User: The target is a phospholipase/carboxylesterase/thioesterase domain-containing protein from Nitrobacteraceae.

Target sequence: MPYLDKVYDVAFTPDVTYGVGGVGYVAGQGPARYRDLKLDVYRPLSDDKVLRPALILAFGGAFHRGTKGAEVFEGENPSTAMADYCREFARRGYVCFSIDYRLMQEAPDPGVTPFLLPGQPQNTDRIDFVRNILGLPPCTPQMMADTLEAATDDMTKAVNFVRNRSQAYGVDVTRIVCGGFSAGAGIALNSAFAERAPVAAVVALSGRIAGPTMDVHLTDGATAPAALLFHSEHDLPVILGGIAEMRDHFNRVGIANRFVHVADADHFYRRTATVQRADGKASDVETAMAEFLYDTLRLAGTVTAAA

Starting binder: PLFKVNKKGRIKITGEVIEKIAKIAGSSLSDVYEVLGVLGDTSSFTPSQLKKILSKFGKNLSDEEIEKLVEYE

Structure prediction before any mutation:
């Protein structure tokens, strides 16, 4: 069954430029230079000419680390890379994109169309933990705001790049999904809801969109994408603390949503980590993603026509 | 809690190694995983790097104490 089962071999195309971004930004002066923004493409190998759903994923790493490629530990990895989700969903029939985006150390240019309120409070606990490991002082509010604005713009650029090349990639523009893990989930949520990138759904693995951002930008769910959000039992306090607020807001404005609890896991977890279905039967993170997207994107109708 | 050092002088990063570091550091698996990711080369580390990793959690061990945690070969 396409989109639910893994039935395709995968074609891999690395290092495709999807945009440019300013770095070395100084307020009042602008960026010192521009750099290419890159993504990797994972496509199902097939002779058919069907248009397919797309999945655009951003890595985590507190805006200080991470890669669009696979992370490698000898033995069992404690976390599944976004590249691995891309490969597995390409095996199911999705066209998948693992993106790079600008990080805080680059001093990224926030652009001129901010979605954050002036002086909006930001939780930086995890970022400052990572900065302390690096021997860096805590970030300033301006550094956090600039980085979040820039990285969110990068996800929106990736969505628009995929949309504009939909015929070349075999993508159905009405079935583009963005997502990510941790910081990458945050930029996917803000791209979808605050910058209104043209996606049908957003998938957040341990991510959050701030209350003030939702209050300003997410007032009517009629045209908003559907949302799937995961959180683990021992996730970061900022993630756990946001669950009720996001669920209540999404329900109030009429956003189709599903919140999934990952049992016995820390902030980092694998695609095979256990989740509970509504019927009480055990499942896993990847299967929950596949089922949510199959239903939300109405893919059952496309399978009958393609077979 | 012993760390095996291979012939190239490195400790391979595994789930078991992450658990051992977390226990010694008094920290979570996810915090240890984050520290290892920040160091860049996440496939392995040296006993000198183990000392640096533990110091990020406030465990400031001497070289002698580090040598008691490792087993060469």

Expert: Nothing here is measured; all structures and effects on binding are a model's predictions.

User: What does the binder mutation V38A do?

Expert: V38A is predicted to impair binding. Val38, in the binder's second helix, rests against the target's Ile133 and Leu134. Alanine probably covers too little of this hydrophobic patch, though the variant has no reliable modelled placement. The starting design remains the baseline.

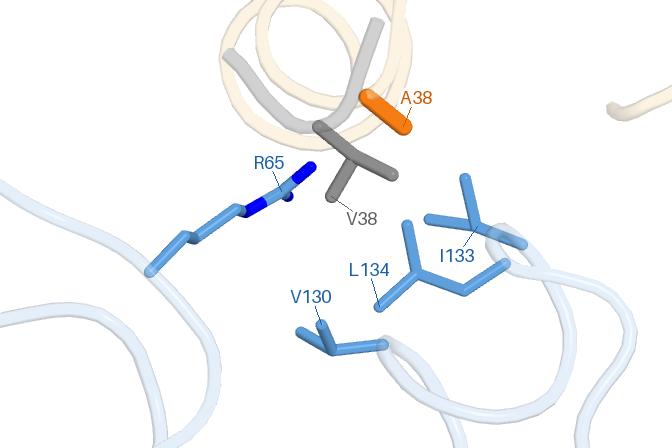
V38A, with the old side chain in gray, the new one in orange, and the target's Arg65, Val130, Ile133 and Leu134 in blue. Throughout, dashed lines are the polar contacts of just the one model drawn; the text follows the consensus of the predictions, so the two can differ.

User: What about G37R, next door?

Expert: Predicted affinity increases with G37R. Gly37 only grazes the target's Arg65, whereas arginine lies against it and forms a salt bridge with the target's Glu71. These contacts seem to outweigh the cost of bringing two positive charges together. This variant becomes the baseline.

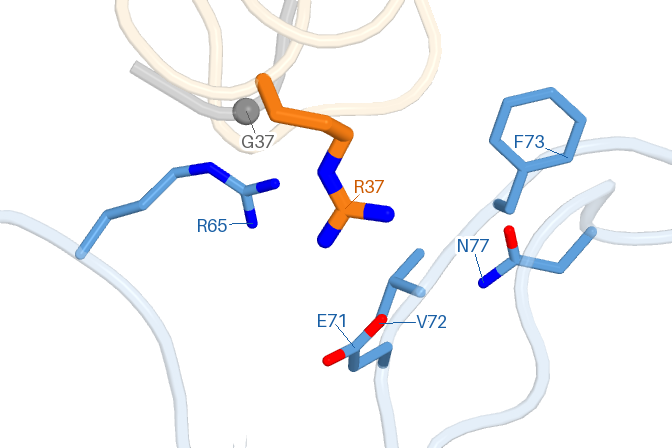
G37R beside the target's Arg65, Glu71 and Phe73.

User: And Y33R, in the same helix?

Expert: Y33R leaves computed binding about the same. Tyr33 touches the target's Phe73, Pro78, Ser79 and Phe268 and hydrogen-bonds to Asn77. Arginine keeps the Pro78 and Phe268 contacts and exchanges the rest for a salt bridge with the target's Asp266, apparently an even trade. The baseline keeps tyrosine.

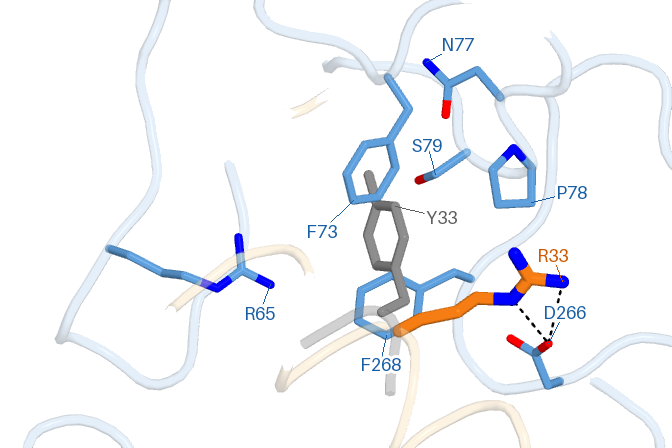
Y33R among the target's Phe73, Asn77, Pro78, Asp266 and Phe268.

User: What if Y33R comes with F57L?

Expert: That pair comes out far ahead in the prediction, and both mutations join the baseline. Arg33 gives up most of tyrosine's contacts, stays against the target's Phe268, and forms salt bridges with Glu74 and Asp266. In the binder's third helix, Phe57 has no consistent target contact, and Leu57 just brushes the target's Phe129. Since Y33R alone changes little, F57L appears to matter, by itself or together with Arg33, though its faint contact does not explain why.

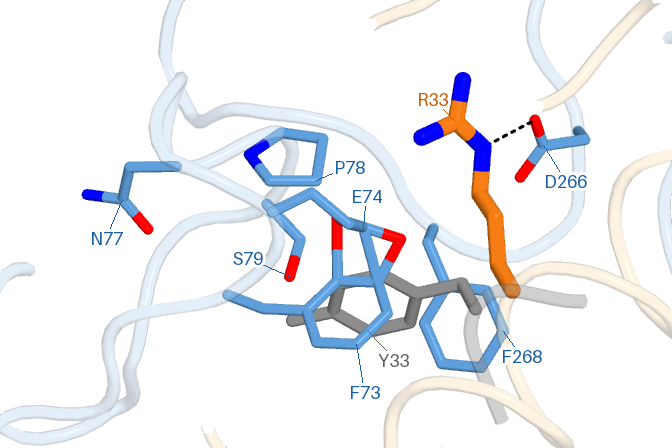
Y33R in the paired variant, with the target's Glu74, Asp266 and Phe268.

User: How does S30D fare?

Expert: Computed binding goes down sharply with S30D. Ser30, in the second helix, hydrogen-bonds through its backbone to the target's Arg126 and also bonds to the backbone of His267. Aspartate keeps both bonds but presses against the target's Asp266 and His267. Crowding and repulsion between the two acids are likely costs, so serine stays.

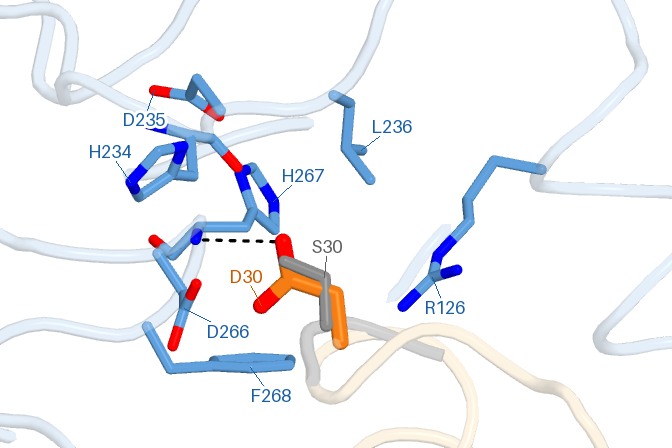
S30D near the target's Arg126, Asp266 and His267.

User: What happens with L57Y?

Expert: L57Y is predicted to destabilize the complex greatly. Leu57 hardly reaches the target's Phe129, and the tyrosine variant cannot be placed with confidence, so contacts offer little explanation. Given the phenylalanine result, an aromatic ring may fit this part of the binder less well than leucine, which is retained.

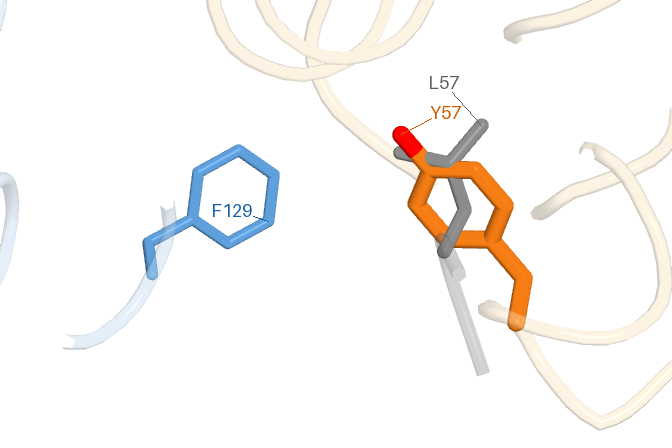
L57Y with the target's Phe129.

User: And I18K together with R37E?

Expert: This variant comes out behind in the prediction. In the binder's first helix, Ile18 touches the target's Glu74, while Lys18 hydrogen-bonds to the backbone of Glu76. Glu37 gains a salt bridge with the target's Arg65 but lacks arginine's contacts with Phe73 and Phe268. The binder's Lys56 also loses its hydrogen bond to the backbone of the target's Ile133. Better charge pairing may not repay those losses, but neither mutation can be blamed alone. Neither is kept.

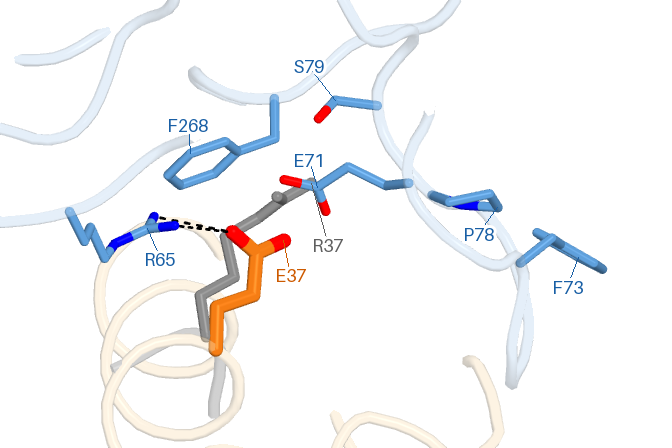
R37E beside the target's Arg65, Phe73 and Phe268.

User: What does D41I do?

Expert: D41I is predicted to improve binding greatly and enters the baseline. Position 41 lies in a binder loop, where neither aspartate nor isoleucine makes lasting contact with the target, so the contacts do not explain the gain. Removing a charge or altering the loop's preferred shape might help, but that is conjecture.

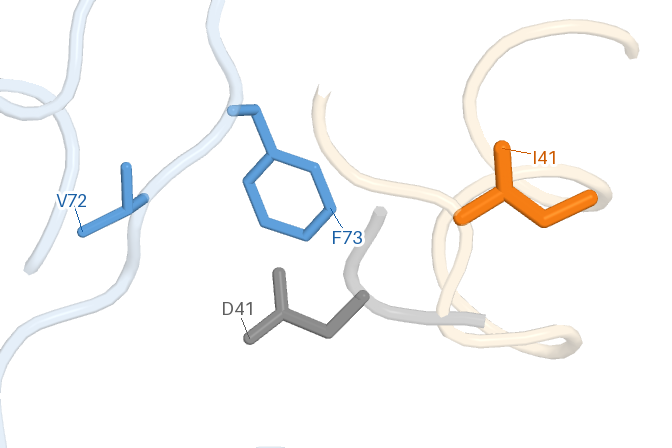
D41I with the target's Val72 and Phe73.

User: How about L57P?

Expert: Predicted affinity decreases steeply with L57P. Where leucine skims the target's Phe129, proline meets Asn132. However, the binder's Lys56 loses its hold on the target's Ile133, and the binder's Arg37 leaves the target's Phe73. Proline lacks the backbone amide hydrogen that helices use, so it may distort the third helix. The baseline stands.

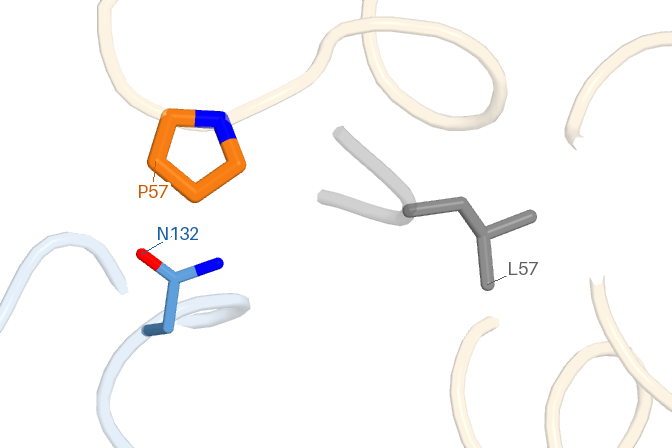
L57P near the target's Asn132, with the old binder laid onto the new pose.

User: And L29Y?

Expert: L29Y comes out far behind in the prediction. Leu29, in the second helix, sits against the target's Asp266, and with tyrosine the model finds no dependable arrangement. The rigid ring may be hard to fit beside the target's loops. Leucine stays.

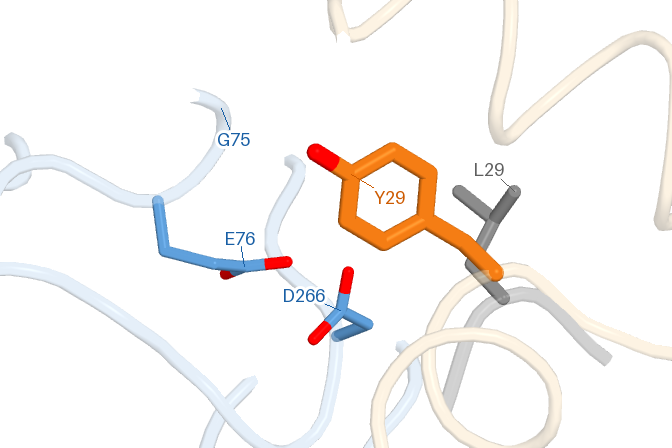
L29Y laid onto the earlier design's pose, with the target's Gly75, Glu76 and Asp266.

User: What do K12Q and D31G do together?

Expert: They are predicted to impair binding severely and are not kept. Lys12, in a binder loop, has no regular target partner, whereas Asp31 forms a salt bridge with the target's Arg126 and lies against Phe129. The variant's placement is uncertain. Glycine removes that acid and may loosen the second helix, making it the likelier cause, although the two effects are not separated.

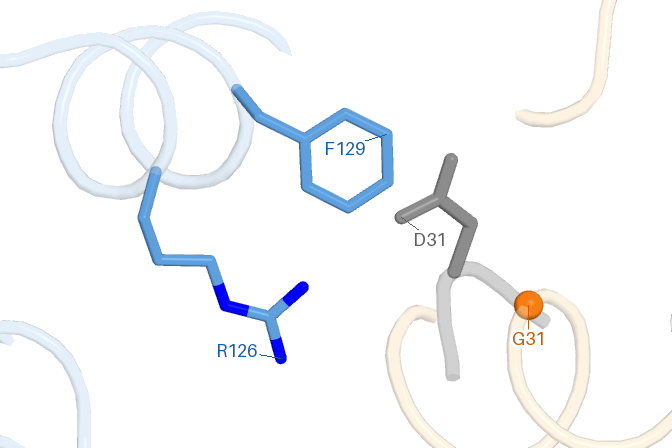
D31G beside the target's Arg126 and Phe129.

User: What about V38M?

Expert: With V38M, computed binding goes down a long way. The baseline's Val38 nestles among the target's Val130, Ile133 and Leu134, while methionine yields no trustworthy pose. As alanine also falls behind, this patch seems to select for size and shape as well as hydrophobicity. Valine remains.

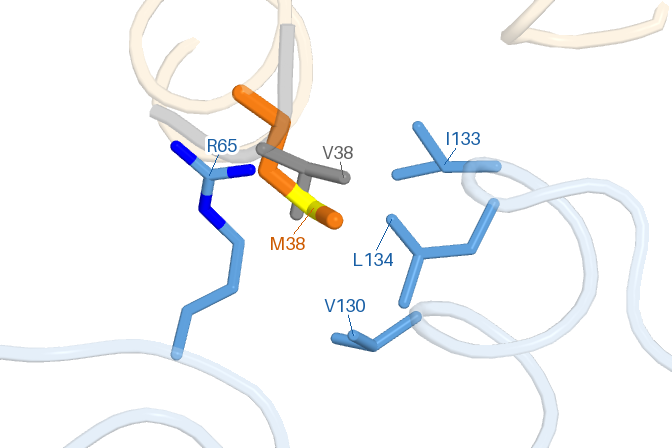
V38M with the target's Val130, Ile133 and Leu134.

User: How does E34K with K56I fare?

Expert: The pair is predicted to destabilize the complex strongly. Glu34 forms salt bridges with the target's Arg65 and Arg126 and touches Phe129, Val130 and Phe268. The binder's Lys56 lies along the target's Ile133 and bonds to its backbone. No clear pose emerges for the variant, but Lys34 would presumably repel both arginines, and isoleucine's side chain cannot donate a hydrogen bond. Either could contribute, and the baseline is unchanged.

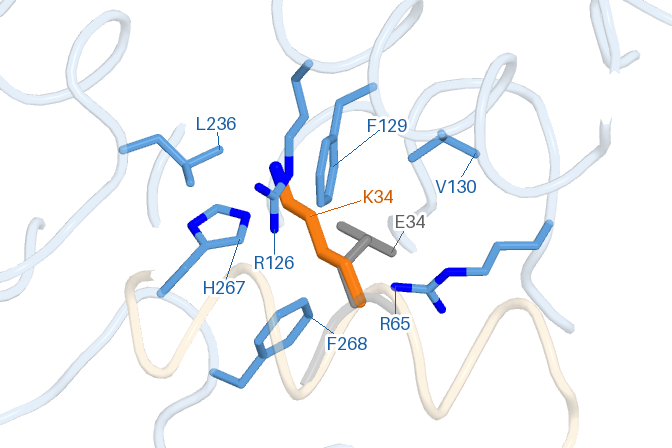
E34K laid onto the earlier design's pose, with the target's Arg65, Arg126, Phe129 and Phe268.

User: What does S30N do?

Expert: Predicted affinity decreases markedly with S30N. Serine's hydrogen bonds to the target's Arg126 and His267 disappear as the binder shifts, leaving asparagine against the target's Pro78 and Phe268. The binder's Arg33 also loses its salt bridge with the target's Asp266. Since neutral asparagine and charged aspartate both do poorly, limited room is a plausible shared cause. Serine is retained.

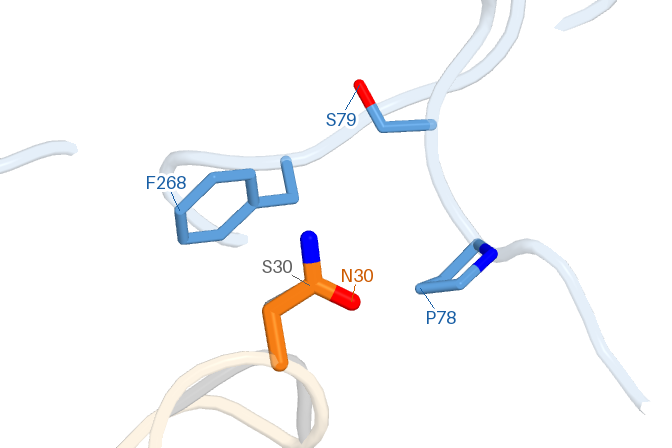
S30N near the target's Pro78, Ser79 and Phe268, with the old binder laid onto the new pose.

User: And L29K with E34Y?

Expert: These come out far behind in the prediction and are not carried forward. The binder moves, and Lys29 pairs with the target's Glu76 in place of leucine's contact with Asp266. Tyr34 leans on the target's Arg65 and Ile133, without glutamate's salt bridges. The binder's Ser30 loses its hydrogen bonds, and Arg33 its salt bridge. The new contacts apparently cannot replace this polar network, though each mutation's share is unknown.

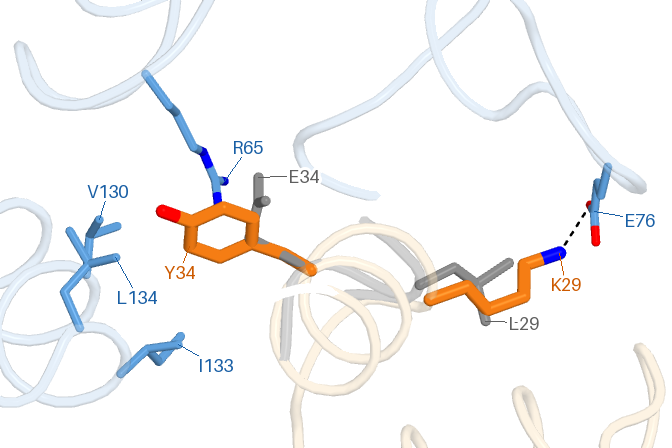
E34Y and L29K with the target's Arg65, Glu76 and Ile133, the old binder laid onto the new pose.

User: What about D31W with R33V?

Expert: Computed binding goes down heavily, so the baseline holds. Asp31 pairs with the target's Arg126 and touches Phe129, while Arg33 pairs with the target's Asp266 and touches Phe268. Neither replacement can form a salt bridge, which may explain the loss, but the variant has no reliable pose and neither mutation is tested alone.

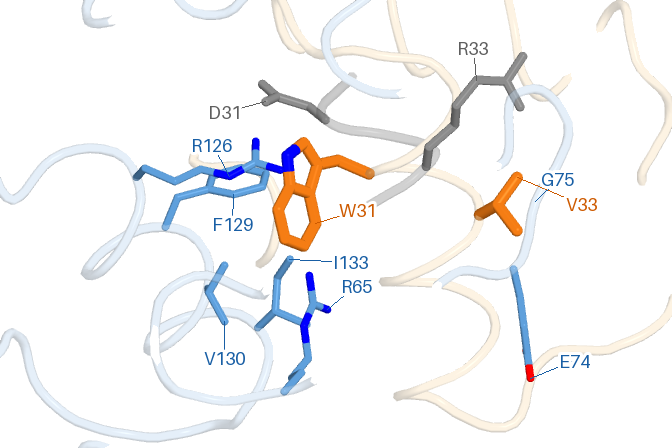
D31W and R33V with the target's Arg65, Glu74, Arg126 and Phe129.

User: Which design is best overall, and what does this target want from a binder?

Expert: The design carrying Y33R, G37R, D41I and F57L comes out far ahead of the start in the prediction, with a confidently modelled interface.

Its sequence: PLFKVNKKGRIKITGEVIEKIAKIAGSSLSDVREVLRVLGITSSFTPSQLKKILSKLGKNLSDEEIEKLVEYE

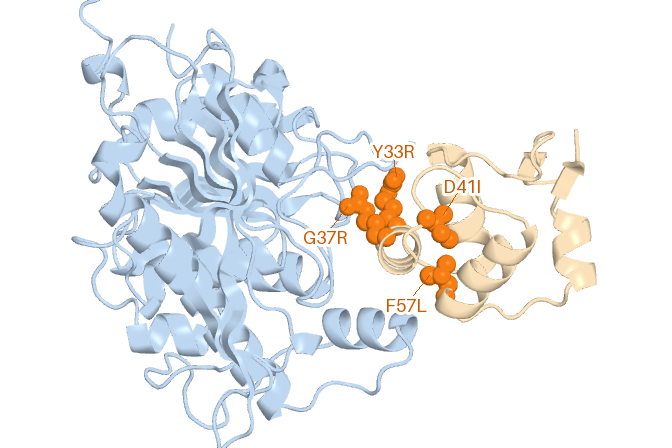
The whole final complex, with the target in pale blue, the binder in pale orange and side chains that differ from the start as orange spheres.

The predictions favor an interface carried by the binder's second helix. Acids at 31 and 34 pair with the target's Arg126, and the one at 34 also with Arg65. A small serine at 30 hydrogen-bonds to the target's Arg126 and His267, with leucine beside it at 29. Arginine at 37 reaches the target's Arg65, Phe73 and Phe268, although its earlier salt bridge with Glu71 is absent from the final model. Arginine at 33 pairs with the target's Asp266, but alone only matches tyrosine.

Against the target's hydrophobic helix, from Phe129 to Leu134, the binder presents Val35, Val38 and Leu39, while its Lys56 bonds to that helix's backbone. The predictions also favor isoleucine at 41 and, alongside Arg33, leucine at 57, despite little or no direct contact.

They disfavor aspartate or asparagine at binder position 30, alanine or methionine at 38, tyrosine at 29, and aromatic residues or proline at 57. Removing the acids at 31 or 34 also looks best avoided, though that evidence comes only from paired mutations.